The binder, a nanobody, covers a patch of strands and loops on an SH3 domain-containing protein from Ideonella sp., together with the edge of a nearby helix. This surface mixes small nonpolar side chains with acidic and basic ones. All structures and binding effects described here are computed, and none is measured.

Target sequence: MRKPLTASVLFWVIATLQPAHAAEPDTLTAYEAQLRAGPSADYPAVSLVPAGAKIAVQGCLGDFTWCDIVAEAGRGWLEADNITRSRDGAVVTVRRFGASMGIGTVEFDLLSYWEQHYSDQPWYEERARWARLPWVNRQHWPQFPGQPPIHPQPPPPPPPPKQPAQPLMPKPPRP

Starting nanobody: QVQLQESGGGLVQAGGSLRLSCAASGNTDRIFRIGWYRQAPGKEREFVAAITSSGRTNYADSVKGRFTISRDNAKNTVYLQMNSLKPEDTAVYYCASNYKQYWGQGTQVTVSS

Computed backbone of the complex, before any changes:
């Protein structure tokens, strides 16, 4: 009686996923700032984010000047100079190193962004007026910073929400 | 990359209670806030309650003192305890992460008089 030759093909399923990869380092704010409802200080203020706050970057403009972020305090835009990670034992900014960090680029469209995140804000009712401003929704492509539009002008400020006065904090020096 | 699943909706008499659950999965280490919203037929979706990762809570005025939001960090689940329910609390209840970034599918709450 011949037993079948069982070549036990030991099927090596490498079940260990090798994240070659530590978890991403924490992303932190460098200084206290207002989140903005768009990628400029001329957009409405959303909420105050303290220095050292943990944040999640959703994406940055193509020139890496401003980034869309989530924090405990809110959803909105911060200057990329305020957004830091640890890299090789040094603190670096998204403004300078965002592309090499693998942070994707996004475009800002006011009507869709405000509808998704800000439909309960008092300035939401002004979205059509904001969307018609010639500098709103301008793309920031990685060409060269600062080709200014001819005579850019901020919108008239909406009435501010009632908020406690915030201390003025200087921006940190650029690295 | 975050999935949210609501549960615990149903039919209840006025003055009764329900507890809703919002279970989060996926990239849950990036969730800074879970909020509950509700939408009654023919009305706009409105804020109900929220809890942050540090445990701060806030409530709509219409539910203060009746509803309590809480979080179980080990289960990545947020609860909405709804007491003293009124017929005007009848709605589809949604949970959302990070200021409306990701939404659940909703759960129906019906309060009979």
């Amino acid at each position: 009686m011949r037993k079948p030759l069982t070549a036990s093909v030991l099927f090596w399923v490498i079940a260990t996923l090798q994240p070659a990869h530590a978890a991403e380092p924490d992303t932190l704010t460098a200084y206290e700032a207002q989140l903005r409802a768009g990628p400029s200080a001329d957009y409405p203020a959303v909420s105050l984010v303290p220095a050292g706050a943990k944040i999640a970057v959703q994406g940055c403009l193509g020139d890496f000047t401003w980034c869309d972020i989530v924090a405990e305090a809110g959803r909105g835009w911060l200057e990329a100079d305020n957004i830091t990670r640890s890299r090789d034992g040094a603190v670096v900014t998204v403004r300078r190193f965002g592309a090499s960090m693998g942070i994707g680029t996004v475009e800002f469209d006011l009507l869709s962004y405000w509808e998704q995140h800000y439909s309960d804000q008092p300035w939401y009712e002004e979205r059509a007026r904001w969307a018609r401003l010639p500098w709103v929704n301008r793309q920031h492509w990685p060409q060269f910073p600062g080709q200014p539009p001819i005579h850019p002008q901020p919108p008239p400020p909406p009435p501010p929400p009632k908020q406690p006065a915030q201390p003025l904090m200087p921006k940190p020096p650029r690295p | 990359q975050v999935q949210l699943q609501e549960s615990g909706g149903g039919l209840v008499q006025a003055g009764g209670s329900l507890r809703l659950s919002c279970a989060a999965s996926g990239n849950t280490d990036r969730i800074f806030r879970i909020g509950w919203y509700r939408q009654a037929p023919g009305k706009e979706r409105e804020f109900v309650a929220a809890i942050t990762s540090s445990g701060r809570t806030n409530y709509a005025d219409s539910v203060k003192g009746r509803f309590t939001i809480s979080r179980d960090n080990a289960k990545n689940t947020v609860y909405l305890q709804m007491n003293s329910l009124k017929p005007e609390d009848t709605a589809v209840y949604y949970c959302a992460s990070n200021y409306k970034q990701y939404w659940g599918q909703g759960t129906q709450v019906t309060v009979s008089s």

Numbering is sequential along each chain, not by an antibody scheme. Changes are always in the binder, mostly in its binding loops, CDR1 to CDR3. Each candidate is built on and compared with the running best, initially the starting design.

What happens on changing phenylalanine 32 to tryptophan and tyrosine 99 to glutamine together? In CDR1, Phe32 rests against the target's Lys54, Ile55, Val70, Ala71 and Glu72. In CDR3, Tyr99 lies along target residues Glu72 to Arg75, hydrogen-bonds to the Glu72 backbone, and uses its own backbone to bond with the target's His117.

Prediction: The modelled interface deteriorates sharply, and the binder cannot be placed reliably. One ring grows and another disappears, so either change could be responsible.

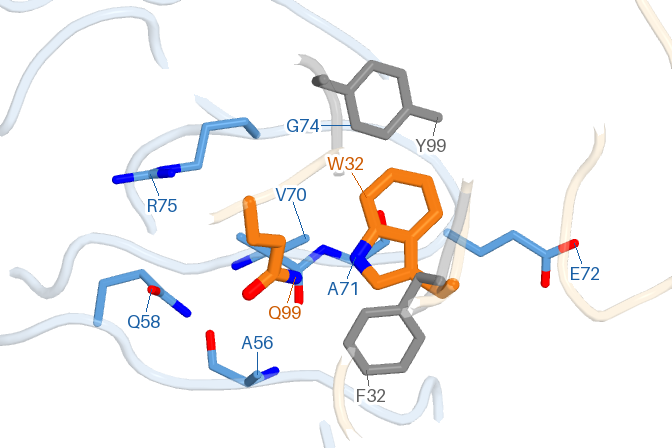
Phenylalanine 32 to tryptophan and tyrosine 99 to glutamine, overlaid on the earlier pose near Val70, Glu72 and Arg75, with old side chains gray, new ones orange and target residues blue. The close-ups each come from a single predicted structure, whose polar contacts are dashed; only those that persist from model to model count as bonds in the text.

How does arginine 30 to histidine fare? This CDR1 arginine only grazes the target's Glu24.

Prediction: Binding is predicted to improve, and His30 joins the running best. The binder shifts, and the histidine settles against the target's Ala56. A compact ring may suit this small nonpolar spot better than a long, charged chain.

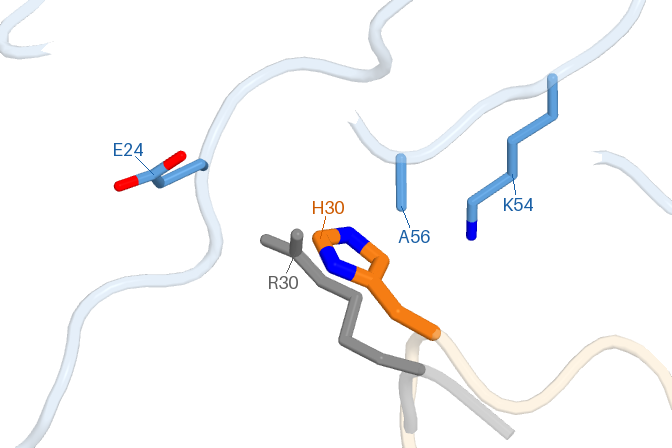
Arginine 30 to histidine, with target Glu24, Lys54 and Ala56.

What about tyrosine 99 to lysine with lysine 100 to valine? Tyr99 now lies against the target's Gly74 and Arg75 and keeps its hydrogen bonds. Lys100 hydrogen-bonds to the target's Ser119 and forms a salt bridge with its Asp120.

Prediction: This is a far poorer predicted binder, with no dependable pose. Placing a positive charge near Arg75 and removing the partner of Asp120 could both hurt, and their effects cannot be separated here.

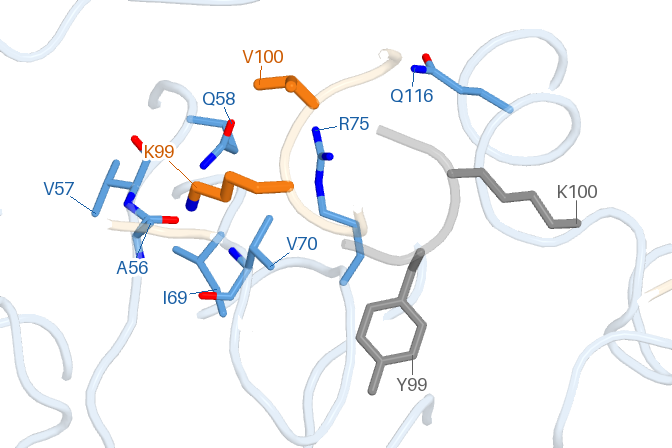
Tyrosine 99 to lysine and lysine 100 to valine, overlaid on the earlier pose near target Val70, Arg75 and Gln116.

What does phenylalanine 32 to isoleucine do? The ring now touches the target's Ala56 as well as its original neighbours.

Prediction: Predicted affinity decreases steeply, and the model finds no convincing placement. Isoleucine is hydrophobic too, but its short, branched shape probably cannot cover the same surface.

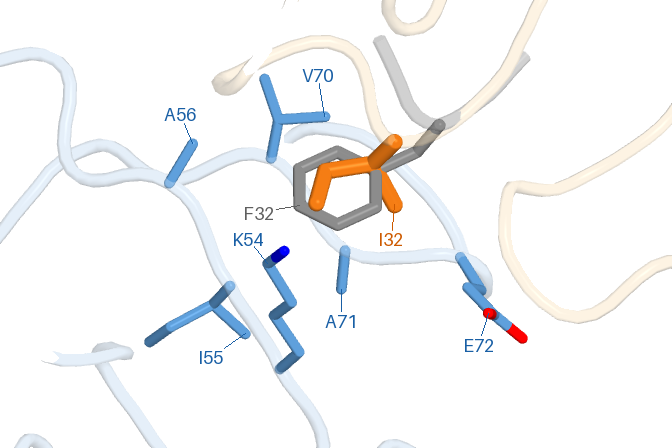
Phenylalanine 32 to isoleucine, with target Lys54 to Ala56 and Val70 to Glu72.

And phenylalanine 32 to methionine? The ring being replaced spans two target segments, Lys54 to Ala56 and Val70 to Glu72.

Prediction: The candidate is inferior by the score. Met32 reaches the same residues, but the binder's Thr52 in CDR2 loses its hydrogen bond to the target's Glu72. A flexible chain seems to fill the site without holding the surrounding geometry as well as a rigid ring.

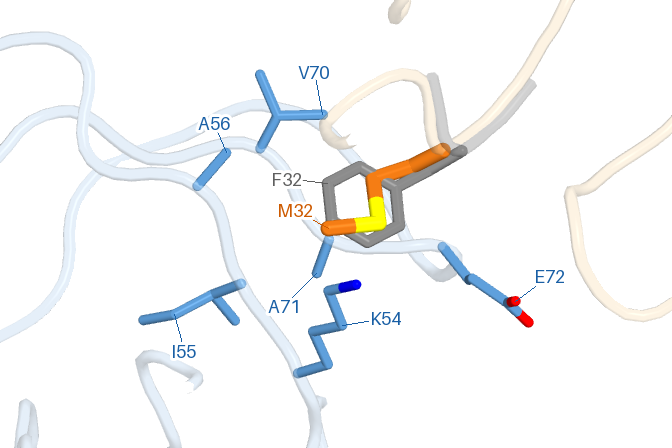
Phenylalanine 32 to methionine, with target Lys54 to Ala56 and Val70 to Glu72.

What follows from tyrosine 99 to leucine alone? The tyrosine supplies both packing against the target's Gly74 and Arg75 and a hydrogen bond to its Glu72 backbone.

Prediction: The change is predicted to impair binding severely, leaving the pose uncertain. Leucine has neither a flat face nor a hydroxyl, which suggests that nonpolar bulk is not enough here.

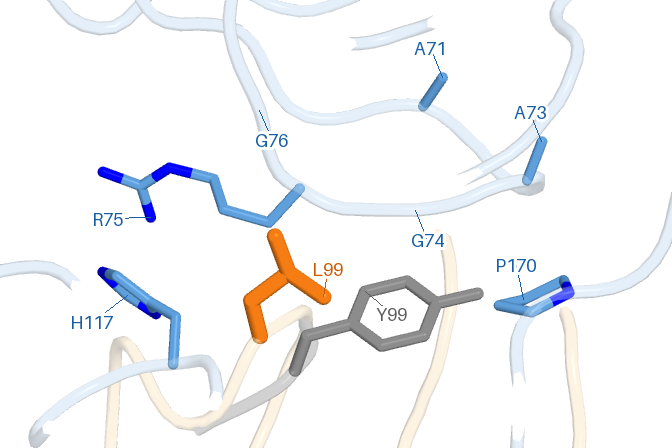
Tyrosine 99 to leucine, overlaid on the earlier pose near target Gly74, Arg75 and His117.

Does aspartate 29 to serine make a difference? This CDR1 residue just brushes the target's Lys54.

Prediction: Predicted affinity is essentially unchanged, and the running best keeps Asp29. Serine makes the same marginal contact, so the negative charge apparently contributes little.

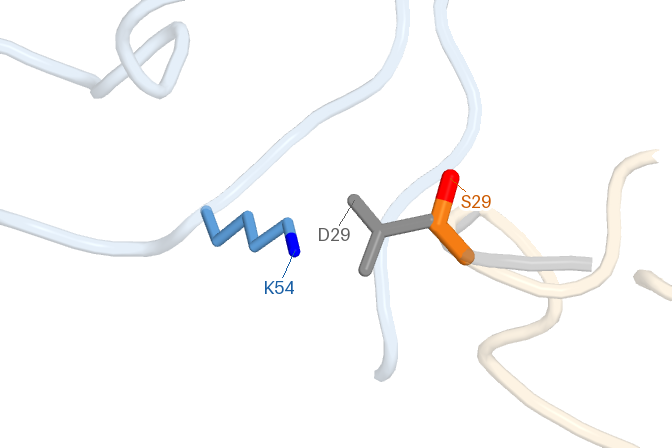
Aspartate 29 to serine, with target Lys54.

How does the interface respond to phenylalanine 32 to tyrosine? This adds a hydroxyl to the ring nestled among the target's Ile55, Ala56, Val70 and Ala71.

Prediction: The modelled interface deteriorates greatly, with no trustworthy pose. The site may lack either room or a hydrogen-bonding partner for the extra oxygen.

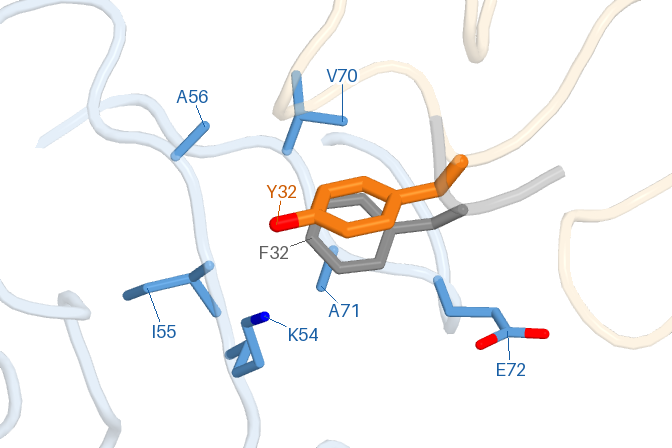
Phenylalanine 32 to tyrosine, with target Lys54 to Ala56 and Val70 to Glu72.

What if histidine 30 to arginine is combined with lysine 100 to glycine? His30 touches the target's Ala56, while Lys100 engages its Ser119 and Asp120.

Prediction: The result is a much poorer predicted binder that cannot be positioned with confidence. The starting design holds a pose with Arg30, so suspicion falls mainly on Gly100, which removes the lysine's polar contacts and may loosen CDR3.

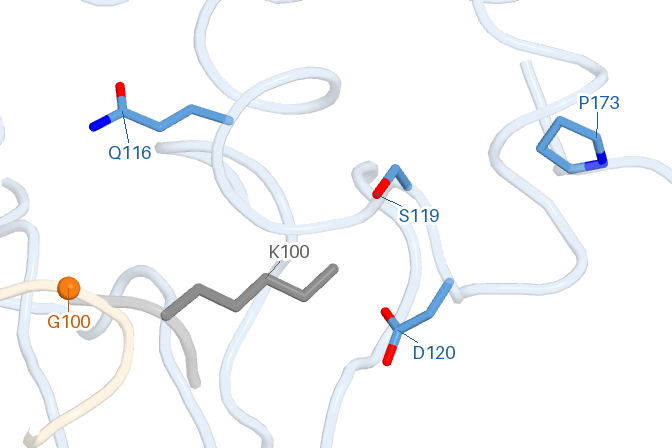
Lysine 100 to glycine, with target Gln116, Ser119 and Asp120.

Where do asparagine 58 to threonine and glutamine 101 to leucine lead? The binder's Asn58 in CDR2 has no lasting target contact, whereas Gln101 in CDR3 hydrogen-bonds to the target's Gln58.

Prediction: By the score this candidate is far inferior, and its placement is unreliable. Leucine cannot make that side-chain hydrogen bond, a plausible cost, although the threonine may also contribute.

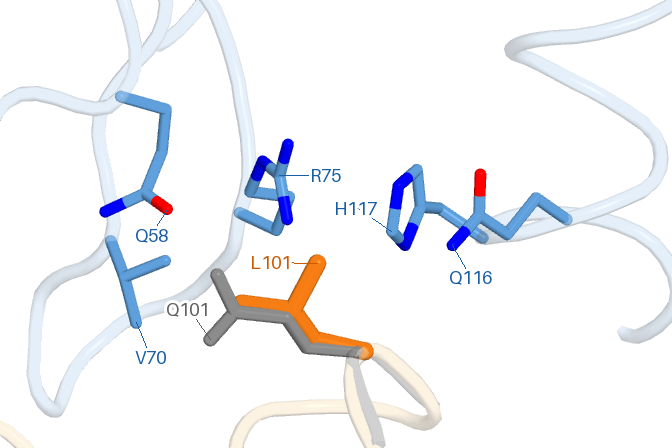
Glutamine 101 to leucine, overlaid on the earlier pose near target Gln58, Val70 and Arg75.

What comes of phenylalanine 32 to proline? Phe32 covers the target's strand residues Ala56, Val70 and Ala71 and the adjoining loop residues.

Prediction: Predicted affinity decreases drastically, and no clear pose emerges. Proline probably leaves much of this patch uncovered and may also distort the CDR1 backbone.

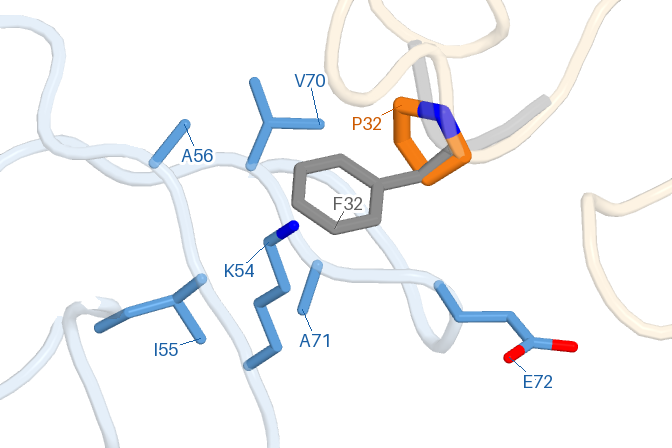
Phenylalanine 32 to proline, overlaid on the earlier pose near target Lys54 to Ala56 and Val70 to Glu72.

How about tyrosine 99 to aspartate? The tyrosine lies against the target's Gly74 and positively charged Arg75.

Prediction: This is predicted to impair binding heavily, and the model cannot settle on a pose. Any attraction to Arg75 apparently fails to replace the ring's packing and reach, which glutamine, lysine and leucine would not reproduce either.

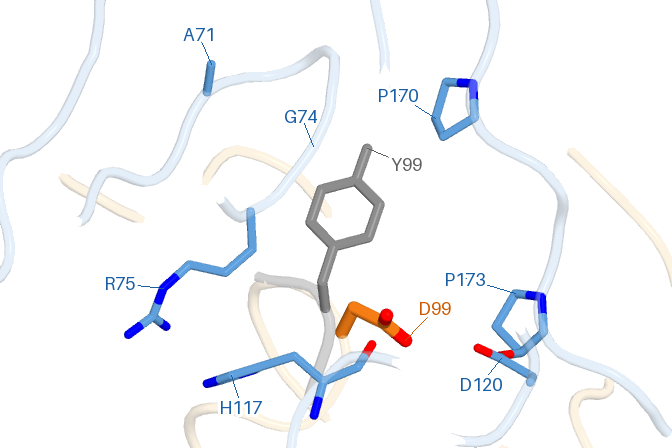
Tyrosine 99 to aspartate, overlaid on the earlier pose near target Gly74, Arg75 and His117.

What is the effect of serine 54 to tyrosine? This CDR2 serine hydrogen-bonds to the target's Glu72.

Prediction: The modelled interface deteriorates badly, leaving no credible placement. Tyrosine also carries a hydroxyl, but probably holds it too far from the backbone to make the same bond.

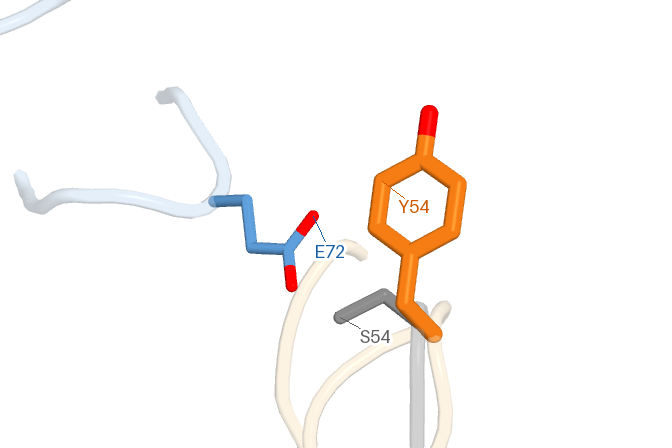
Serine 54 to tyrosine, with target Glu72.

What does aspartate 29 to serine give alongside glutamine 101 to aspartate? Asp29 skims the target's Lys54, and Gln101 bonds to the target's Gln58.

Prediction: This is a better predicted binder, and both changes carry forward. The pose shifts and Asp101 forms a salt bridge with the target's Arg75, while Ser29 stays marginal. Since the serine alone made no real difference, the gain likely comes from the new charge pair.

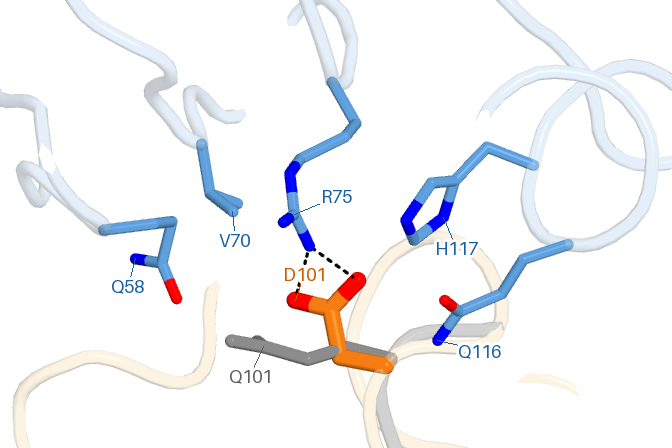
Glutamine 101 to aspartate, with target Gln58, Arg75 and Gln116.

How does isoleucine 34 to methionine compare? Ile34, at the end of CDR1, makes no consistent contact with the target.

Prediction: Predicted affinity increases, and Met34 enters the running best. The pose shifts, yet the methionine also has no stable target contact, so contacts do not explain the gain. It may alter the packing beneath the loop.

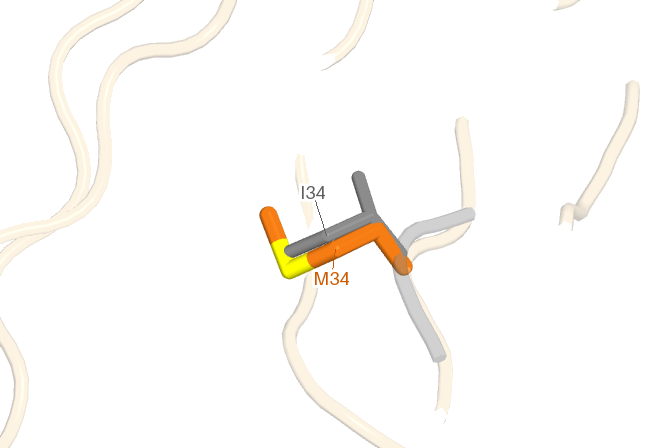
Isoleucine 34 to methionine, with no target residue close enough to draw.

What results from serine 54 to glutamine? The serine still hydrogen-bonds to the target's Glu72.

Prediction: The candidate is inferior by the score and is not kept. The binder shifts, and glutamine rests against Glu72 without the hydrogen bond. As with tyrosine, the side chain seems too long for so close a partner.

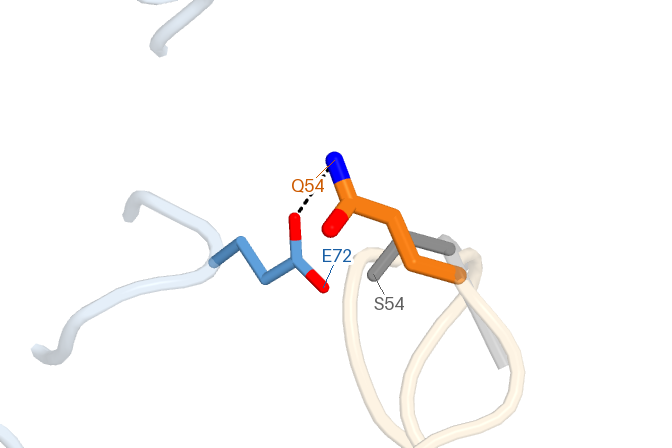
Serine 54 to glutamine, with target Glu72.

The overall best design carries Ser29, His30, Met34 and Asp101. It is a far better predicted binder than the start, with a confidently modelled interface.

Final nanobody: QVQLQESGGGLVQAGGSLRLSCAASGNTSHIFRMGWYRQAPGKEREFVAAITSSGRTNYADSVKGRFTISRDNAKNTVYLQMNSLKPEDTAVYYCASNYKDYWGQGTQVTVSS

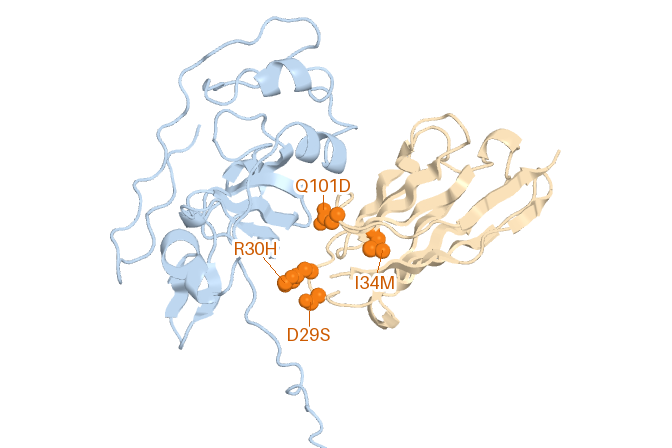
The whole final complex, with the target pale blue, the binder pale orange and side chains that differ from the start as orange spheres.

For this target, the predictions favor two aromatic anchors on the binder. Phe32 covers the target's Lys54 to Ala56 and Val70 to Glu72, where no replacement tried matches its plain, flat ring. Tyr99 lies along the target's Glu72 to Arg75 and, in the final model, hydrogen-bonds to the Glu72 and Gly74 backbones. Beside these anchors, the binder's His30 packs against Ala56 and its Asn98 against Val70.

Around this core, the predictions favor well-placed polar groups. The binder's short hydroxyl residues Thr52 and Ser54 bond to the target's Glu72, and its acidic Asp101 pairs with Arg75. Lys100 ends up bonding to the target's Ser119 and packing against Gln116, without its earlier salt bridge, although it is only ever changed alongside another residue. Methionine is favored at binder position 34, apparently indirectly, and position 29 accepts aspartate or serine. The models argue against reshaping the ring at 32, removing the ring at 99, lengthening the side chain at 54 and, less certainly, stripping the polar groups from 100 and 101.